Designing a minibinder against a Pseudonocardiaceae NUDIX hydrolase

The target is a NUDIX hydrolase from Pseudonocardiaceae, or possibly one domain of it. The site consists mainly of its N-terminal strand, the loop that follows and the end of another strand.

Target sequence: MARLEHYQNPAAPKADSIVVEVAAFVLDADGRLLMVRRSVNDHLYALPGGVQEVGETVSVAAVRRTAAETGVDIAVSGLIGVYSDPEHVVEFSGGAVRQEFSVCFRGRPIGGELRTSADGNVEVLWVDRSLLPELTIHPSVRLRIQHGFDERAGSYFA

Starting binder, 79 residues: DKGKRIIQQMIMILQQLATADDEESRALYMKRLRALAKAIKKDHPGYAKIILDILKKFKKNKKEFVKLMVKFIKKVAKQ

Folding the sequences together gives this model.
């Protein structure tokens, strides 16, 4: 099923339901960020994640999606934030338009082996923090990354 | 500022269209790009026309589509 994200687009189609998505903010021992790139011809880097499925919690979804996309096993160690921006809308080819509700977890690597191409991803890598400004990253993902590196008390919510 | 946000979203969708490898994705992106072009037509008629012309090339000549898309992205970046 094809999907198209709209973010802060005043002319986006109107959502009529919600989709729950998860993401994982995972640092290695050197402070490098686990990231994926999902298309051969775009340069959009993202956090590992995906849609929550029926029958699992959001934290289980984050672990499952991270392992599937990257080969890295994680333990969930905290909540980066909850993101429910009504201007973050996903349009599906079947005609459904859904507002994204997203939960971003902090994950600690506990095993597995990084697979450079998994679950259809073109690139899977540990990214040095200093290189993040050079990458093309969706604004919604940059917000989550900013919050992940922000060592404030408490999690982001809106 | 609303038009600017819409134009940035159109650029992202154009790039996705360029790399789309299935008809379902292409149809979705094309449909949405036409709708967005209509949405900016009043305030940005020049950009709306350029987008629609680029989309016509996608069906006829993908090489030319990519060239025009890159040119448009550079034009917007200069703003």
């Amino acid at each position: 099923m094809a999907r198209l994200e709209h973010y802060q687009n005043p002319a986006a189609p109107k959502a009529d339901s919600i989709v729950v998505e998860v993401a994982a903010f995972v640092l290695d021992a050197d402070g490098r960020l686990l990231m994926v790139r999902r298309s051969v011809n775009d340069h959009l880097y993202a956090l590992p994640g995906g849609v929550q499925e029926v029958g699992e919690t959001v934290s289980v979804a984050a672990v499952r999606r991270t392992a599937a996309e990257t080969g890295v096993d994680i333990a969930v160690s905290g909540l980066i934030g909850v993101y429910s921006d009504p201007e973050h809308v996903v349009e599906f080819s079947g005609g459904a338009v859904r507002q994204e509700f997203s939960v971003c977890f902090r994950g600690r690597p506990i095993g597995g082996e990084l697979r450079t191409s998994a679950d259809g991803n073109v690139e899977v890598l540990w990214v040095d923090r200093s290189l993040l400004p050079e990458l093309t990253i969706h604004p919604s993902v940059r917000l989550r990354i900013q919050h992940g590196f922000d060592e404030r008390a408490g999690s982001y919510f809106a | 500022d609303k038009g600017k946000r819409i134009i940035q979203q159109m650029i992202m969708i154009l790039q996705q269209l360029a790399t789309a490898d299935d008809e379902e994705s292409r149809a979705l992106y094309m449909k949405r790009l036409r709708a967005l072009a209509k949405a900016i037509k009043k305030d940005h008629p020049g950009y709306a026309k350029i987008i629609l012309d680029i989309l016509k090339k996608f069906k006829k000549n993908k090489k030319e589509f990519v060239k025009l898309m890159v040119k448009f992205i550079k034009k917007v970046a200069k703003q």

The binder's first helix lies along target L4, N9, P10 and A11 and reaches N41. Its second helix covers target A2 to L4, H6, A11, P13 and E91 to S93. All structures and outcomes here are computed predictions, untested by experiment. Each design makes edits to the current lead, which begins as the starting binder.

1. In this model, M12I with L28Y appears to leave the binder far worse at binding. Binder M12 only grazes target H138, whereas L28, on helix 2, nestles among target A2, R3, L4 and E91 to S93. The variant has no reliable placement. Tyrosine may be too bulky here, though its effect is not isolated.

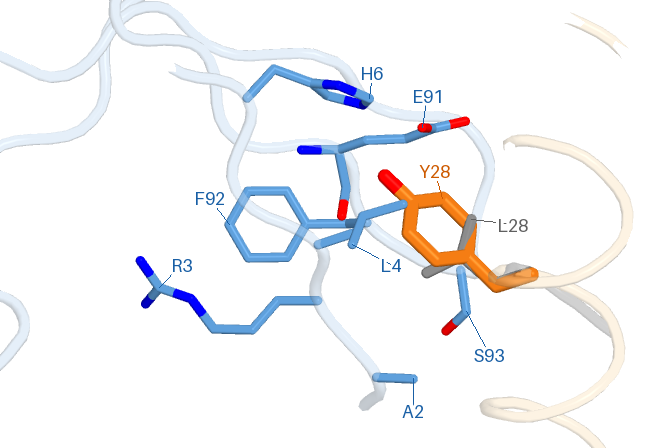
L28Y overlaid on the earlier pose, with the old side chain gray, the new one orange and target residues including L4 and F92 blue. Only one of the repeated predictions is pictured each time, with dashes for its possible hydrogen bonds; the description keeps to bonds found in a majority of the models.

2. Q9H, M12K and A39L are predicted to bind better. On helix 1, H9 keeps the contact with target N9 and adds a hydrogen bond to the backbone of target Q8, while K12 makes no lasting contact. On helix 2, L39 rests against target A11, which alanine hardly reached, though binder I6 loses target P10. Either the new bond or the longer nonpolar side chain could explain the gain. This becomes the current lead.

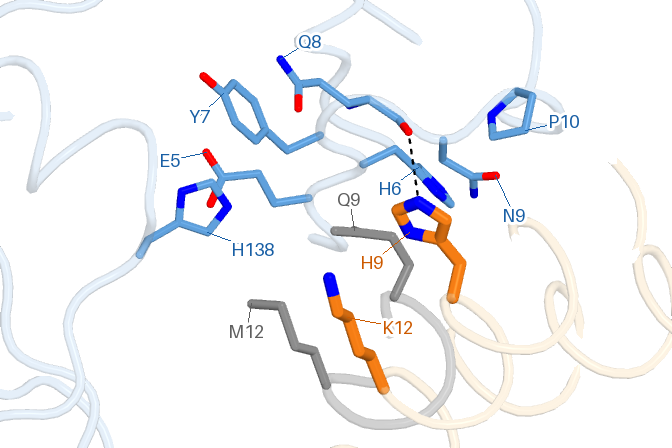
Q9H and M12K, with target E5 to P10 and H138.

3. For predicted binding, L14M, R32F and D43E are strongly detrimental. Of these binder positions, only R32 on helix 2 engages the target, lying against its L4, H6 and P13 and forming a salt bridge with its E91. Phenylalanine cannot pair with that carboxylate, which may be why no dependable complex emerges.

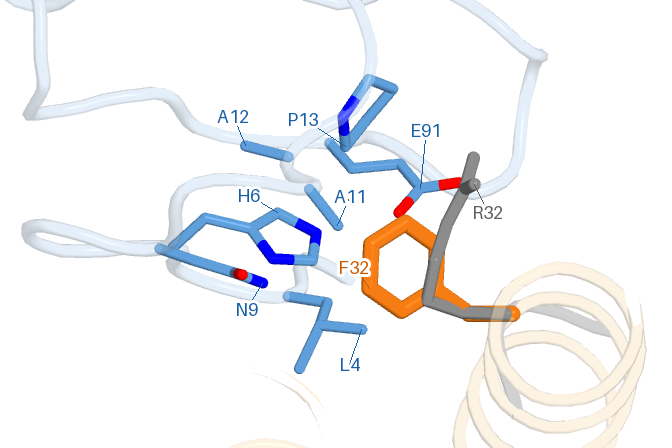
R32F overlaid on the earlier pose, near target L4, H6, P13 and E91.

4. T19N with R32F leaves the modelled hold much looser than the current lead's, with no settled binding mode. Binder T19, on helix 1, touches target N41 and makes a backbone hydrogen bond with it. Disturbing that could matter, but the repeated loss of arginine is the likelier cause.

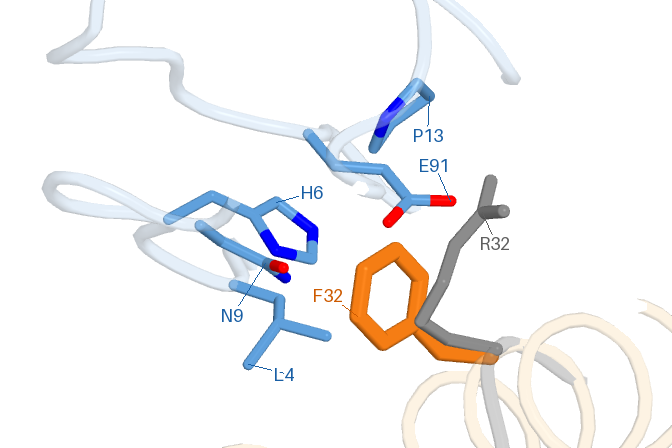
R32F superimposed on the earlier pose, with target L4, H6, N9, P13 and E91.

5. With Y29D and L36I, expected affinity falls far below the current lead's, and the binder's position is uncertain. On helix 2, Y29 had covered target L4, while L36 only brushed target A11. Putting a charged aspartate beside the target's nonpolar leucine is plausibly the larger cost.

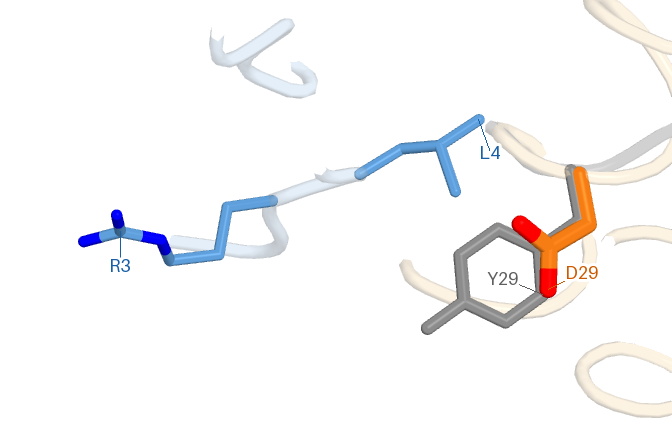
Y29D overlaid on the earlier pose, beside target R3 and L4.

6. R32Y, H44Y and I51V appear to make a far poorer binder in the model, without a trustworthy docking. Binder H44, in a loop, and I51, on helix 3, had no stable target contacts. Suspicion again falls on position 32, since tyrosine can hydrogen-bond but offers target E91 no positive charge.

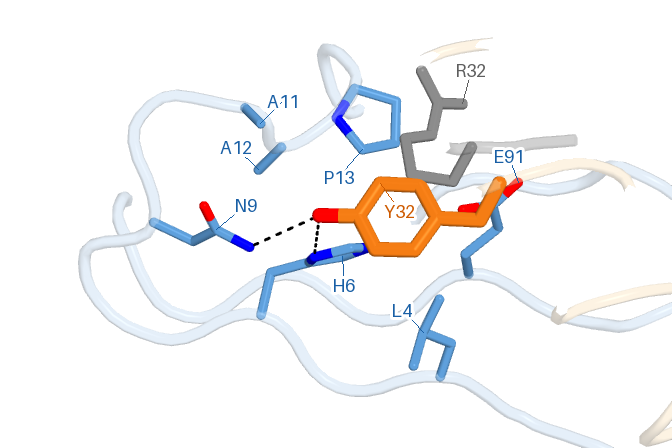
R32Y among target L4, H6, P13 and E91.

7. For Q8K, E23K and A35R, the prediction is worse binding. None of these binder positions holds a target contact before or after. Elsewhere, binder H9 trades its hydrogen bond to the target Q8 backbone for bonds to target H6 and N9. The contacts do not clearly explain the decline, though the added positive charge might contribute.

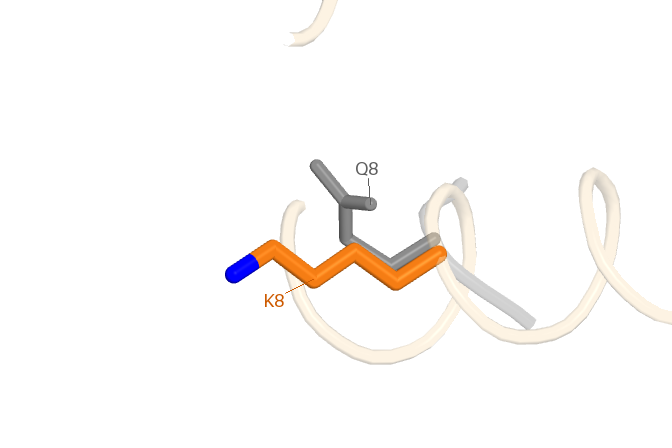
Binder edit Q8K, with no target residue near enough to draw.

8. As far as computed binding goes, E24K with L36V is very harmful, leaving no well-defined complex. Binder E24, on helix 2, had touched target M1, A2 and S93 and hydrogen-bonded to S93. Lysine reverses the charge and its side chain cannot accept a hydrogen bond, which probably matters more than changing L36's faint contact with target A11.

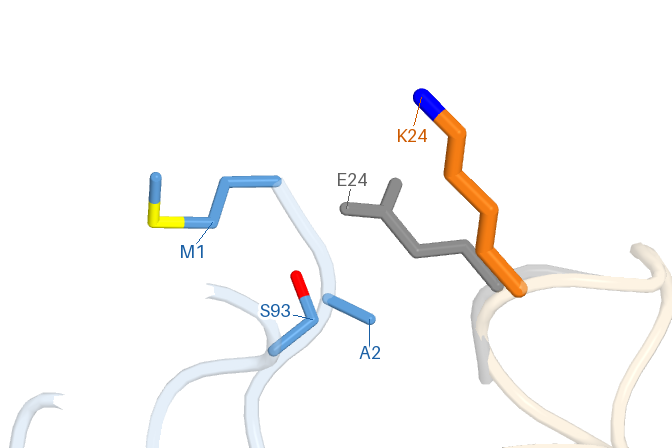
E24K overlaid on the earlier pose, with target M1, A2 and S93.

9. L36S with K57L makes the predicted hold much tighter. Binder S36, like the leucine, only skims target A11, and position 57 on helix 3 has no steady contact either way. However, binder R32 gains a hydrogen bond to the target A11 backbone, and binder I6 regains target P10. A smaller neighbour may let the arginine settle against the loop, but K57L could also contribute. Both edits pass into the current lead.

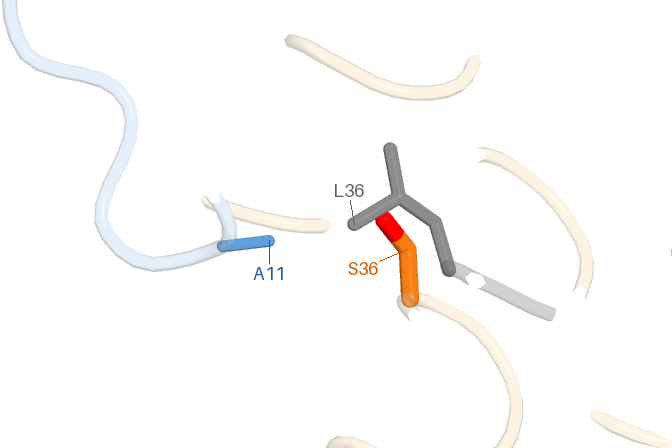
L36S beside target A11.

10. The design with R5K, Y29W and R32L has sharply lower predicted affinity and cannot be placed reliably. In the current lead, R5 meets target P10, Y29 meets target L4, and R32 links target E91 with the A11 backbone. Leucine can make neither polar interaction, a likely cost, although all three edits alter contact residues.

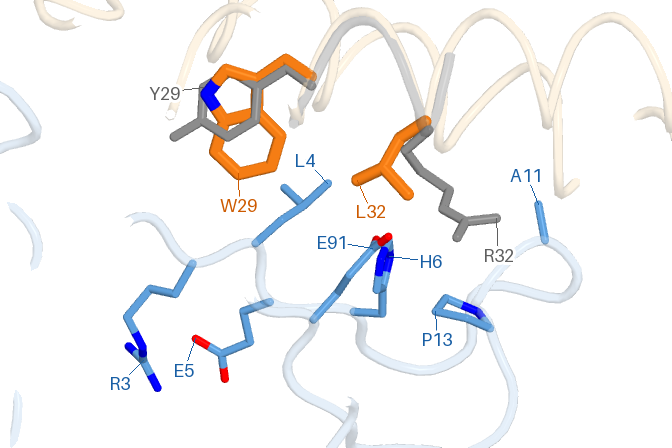
R32L and Y29W overlaid on the earlier pose, near target L4, H6, A11 and E91.

11. In this model, R32L with S36G seems to leave binding far weaker, with no clear bound arrangement. Leucine again removes the groups that bond to target E91 and A11. Binder S36 had little contact to lose, but glycine could destabilize helix 2.

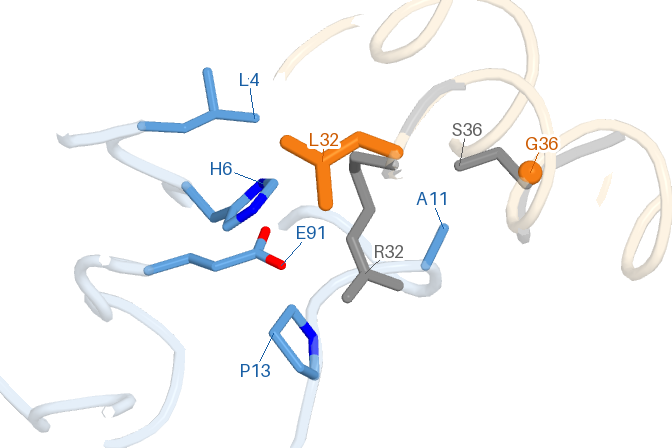
R32L and S36G superimposed on the earlier pose, with target L4, H6, A11, P13 and E91.

12. For L28F with S36A, the computed verdict is far worse. Binder F28 keeps most of leucine's partners but loses target R3, and A36 no longer brushes target A11. Binder H9 loses target Q8 and binder E24 loses target M1, while Y29 picks up target A2. The larger ring may be nudging the whole binder out of position.

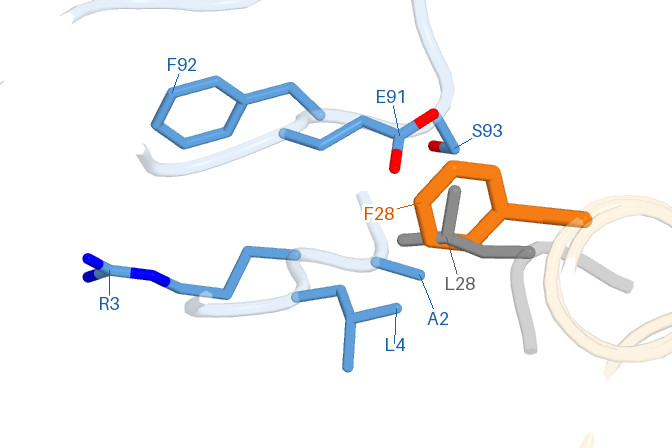
L28F among target A2 to L4 and E91 to S93.

13. I13L with L28Y is heavily detrimental to predicted binding, and no credible complex results. Binder I13, on helix 1, and L28 had both touched target L4. Tyrosine at 28 has now fared badly with different companion edits, suggesting that this spot has little room for an aromatic ring.

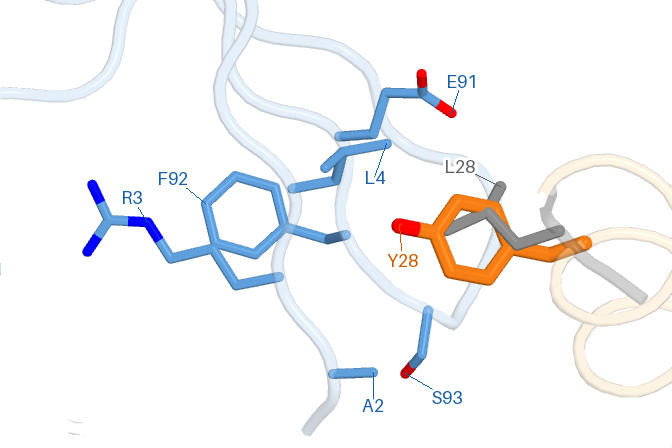
L28Y with target A2, R3, L4, E91, F92 and S93.

14. H9Q with Y29V loosens the modelled hold relative to the current lead. Binder Q9 hydrogen-bonds to the backbones of target Y7 and Q8, so the Q8 bond does not require histidine. Binder V29 still reaches target L4, but I13 no longer does, and binder E24 loses target M1. Thinner coverage of L4 may outweigh the added bond.

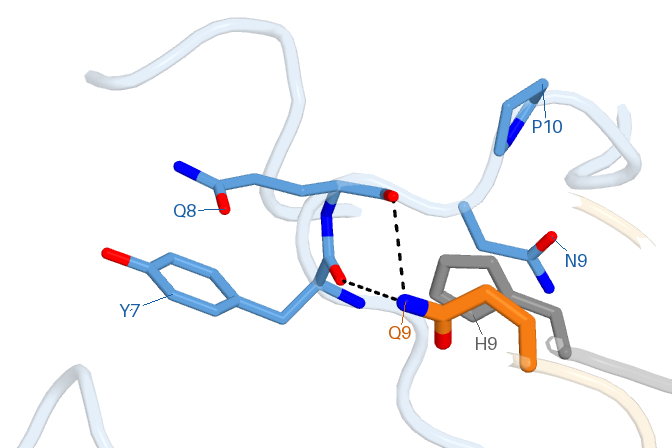
H9Q alongside target Y7, Q8, N9 and P10.

15. With L28P and L39V, expected affinity drops steeply and the binding mode is unresolved. Proline probably distorts helix 2 just where leucine sat against target L4 and F92. The shorter valine may also fall short of target A11, which binder L39 had touched.

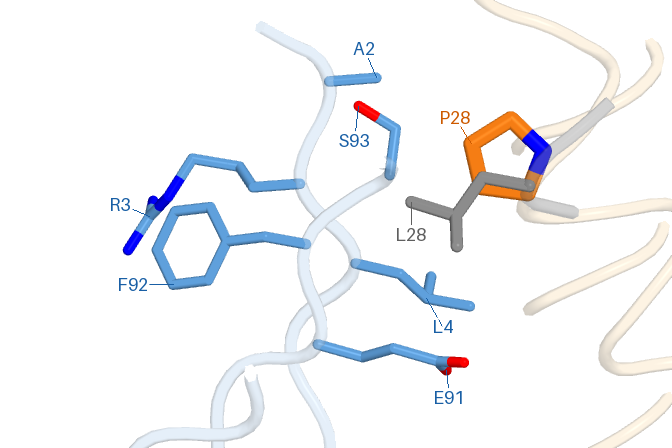
L28P overlaid on the earlier pose, among target A2 to L4 and E91 to S93.

16. E24K with L28G appears to leave the modelled binder far less able to bind, with no convincing placement. Glycine has no side chain to fill the space by target L4 and F92, and lysine replaces the glutamate that bonded to target S93. Either loss might be enough.

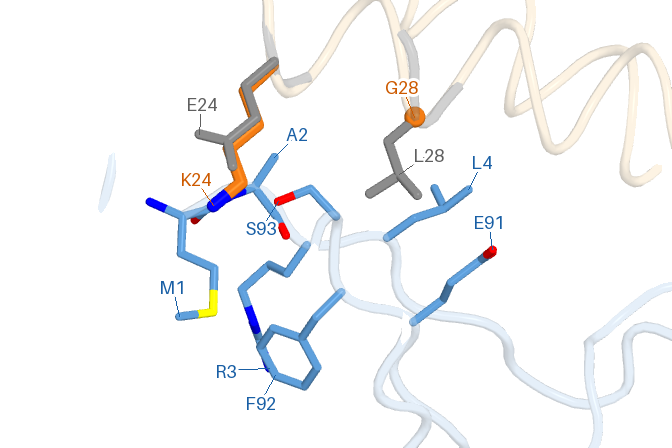
L28G and E24K overlaid on the earlier pose, with target M1 to L4 and E91 to S93.

17. D21F, L28S and R32F come out far worse in the prediction, which yields no dependable complex. Binder D21, in a loop, only grazed target N41. More probably, small polar serine cannot replace leucine's packing at 28, and phenylalanine forfeits the bonds to target E91 and A11.

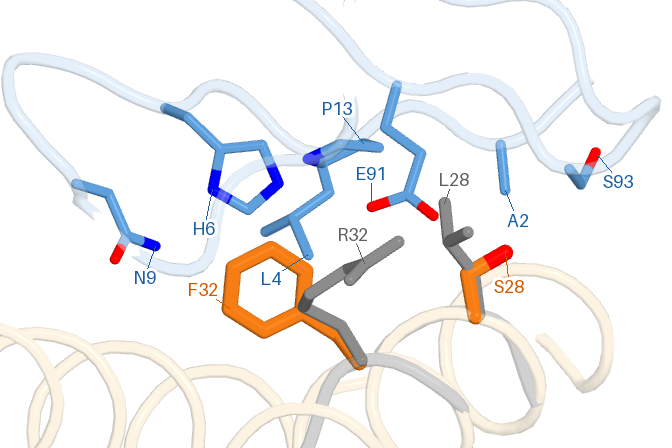
R32F and L28S superimposed on the earlier pose, near target L4, H6, E91 and S93.

18. For computed binding, K2R, I13V and L28F are very unfavourable. Each keeps its target partners: P10 for R2, L4 for V13, and the pocket around L4 and F92 for F28. Yet the shifts of design 12 recur, with binder H9 losing target Q8, E24 losing target M1 and Y29 gaining target A2. That points toward the shared phenylalanine, without isolating it.

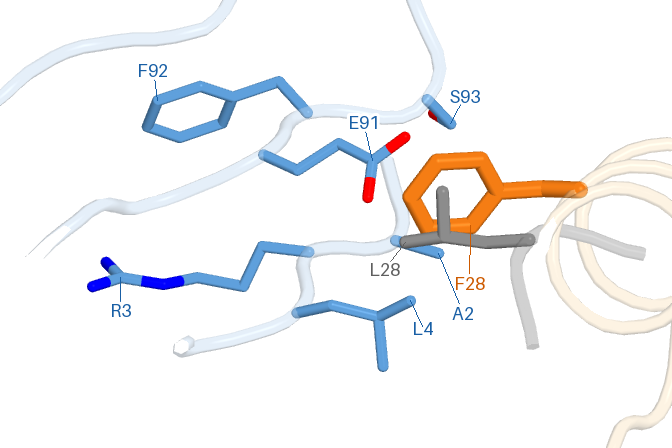
L28F with target A2, R3, L4, E91, F92 and S93.

19. R5N with I6V leaves the predicted hold about as it was. On helix 1, N5 still meets target P10, and V6 still meets target P10 and A11. Binder H9 loses its packing against target Q8 but keeps the hydrogen bond. This edge seems to tolerate shorter side chains, and the current lead stays unchanged.

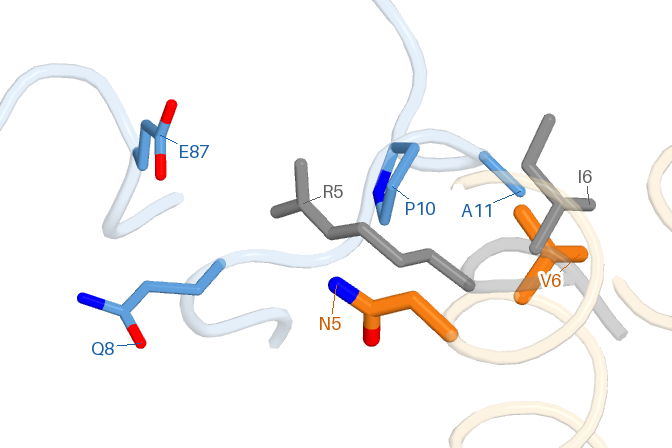
I6V and R5N, with target Q8, P10, A11 and E87.

The best overall is design 9, which carries Q9H, M12K, L36S, A39L and K57L and is predicted to bind far better than the start.

Final sequence: DKGKRIIQHMIKILQQLATADDEESRALYMKRLRASAKLIKKDHPGYAKIILDILKLFKKNKKEFVKLMVKFIKKVAKQ

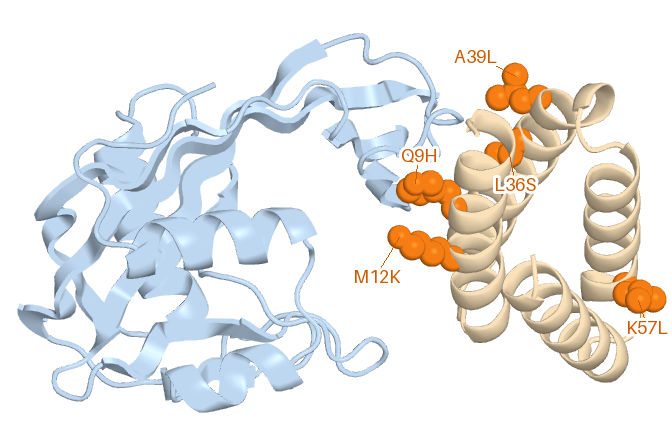
The final complex, with the target pale blue, the binder pale orange and side chains that differ from the start as orange spheres.

The predictions favor an interface built around binder helix 2. Position 28 suits leucine, which fits between the target's N-terminal strand and its E91 to S93. Position 32 suits arginine, long enough to lie across target L4, H6 and P13 while bonding to E91 and the A11 backbone. Every design replacing either is predicted to be far worse, although each carries other edits too.

Around that core, the favored binder has glutamate at 24 to hydrogen-bond with target S93, and substantial hydrophobic side chains, I13 and Y29, over target L4. Histidine at 9 against the target Q8 backbone, a small serine at 36 and leucine at 39 against target A11 all accompany predicted gains, with none tested alone. Binder positions 5 and 6 appear more forgiving.

The predictions argue against aromatic, very small or helix-breaking residues at binder position 28, aromatic or aliphatic replacements at 32, lysine at 24 and aspartate at 29.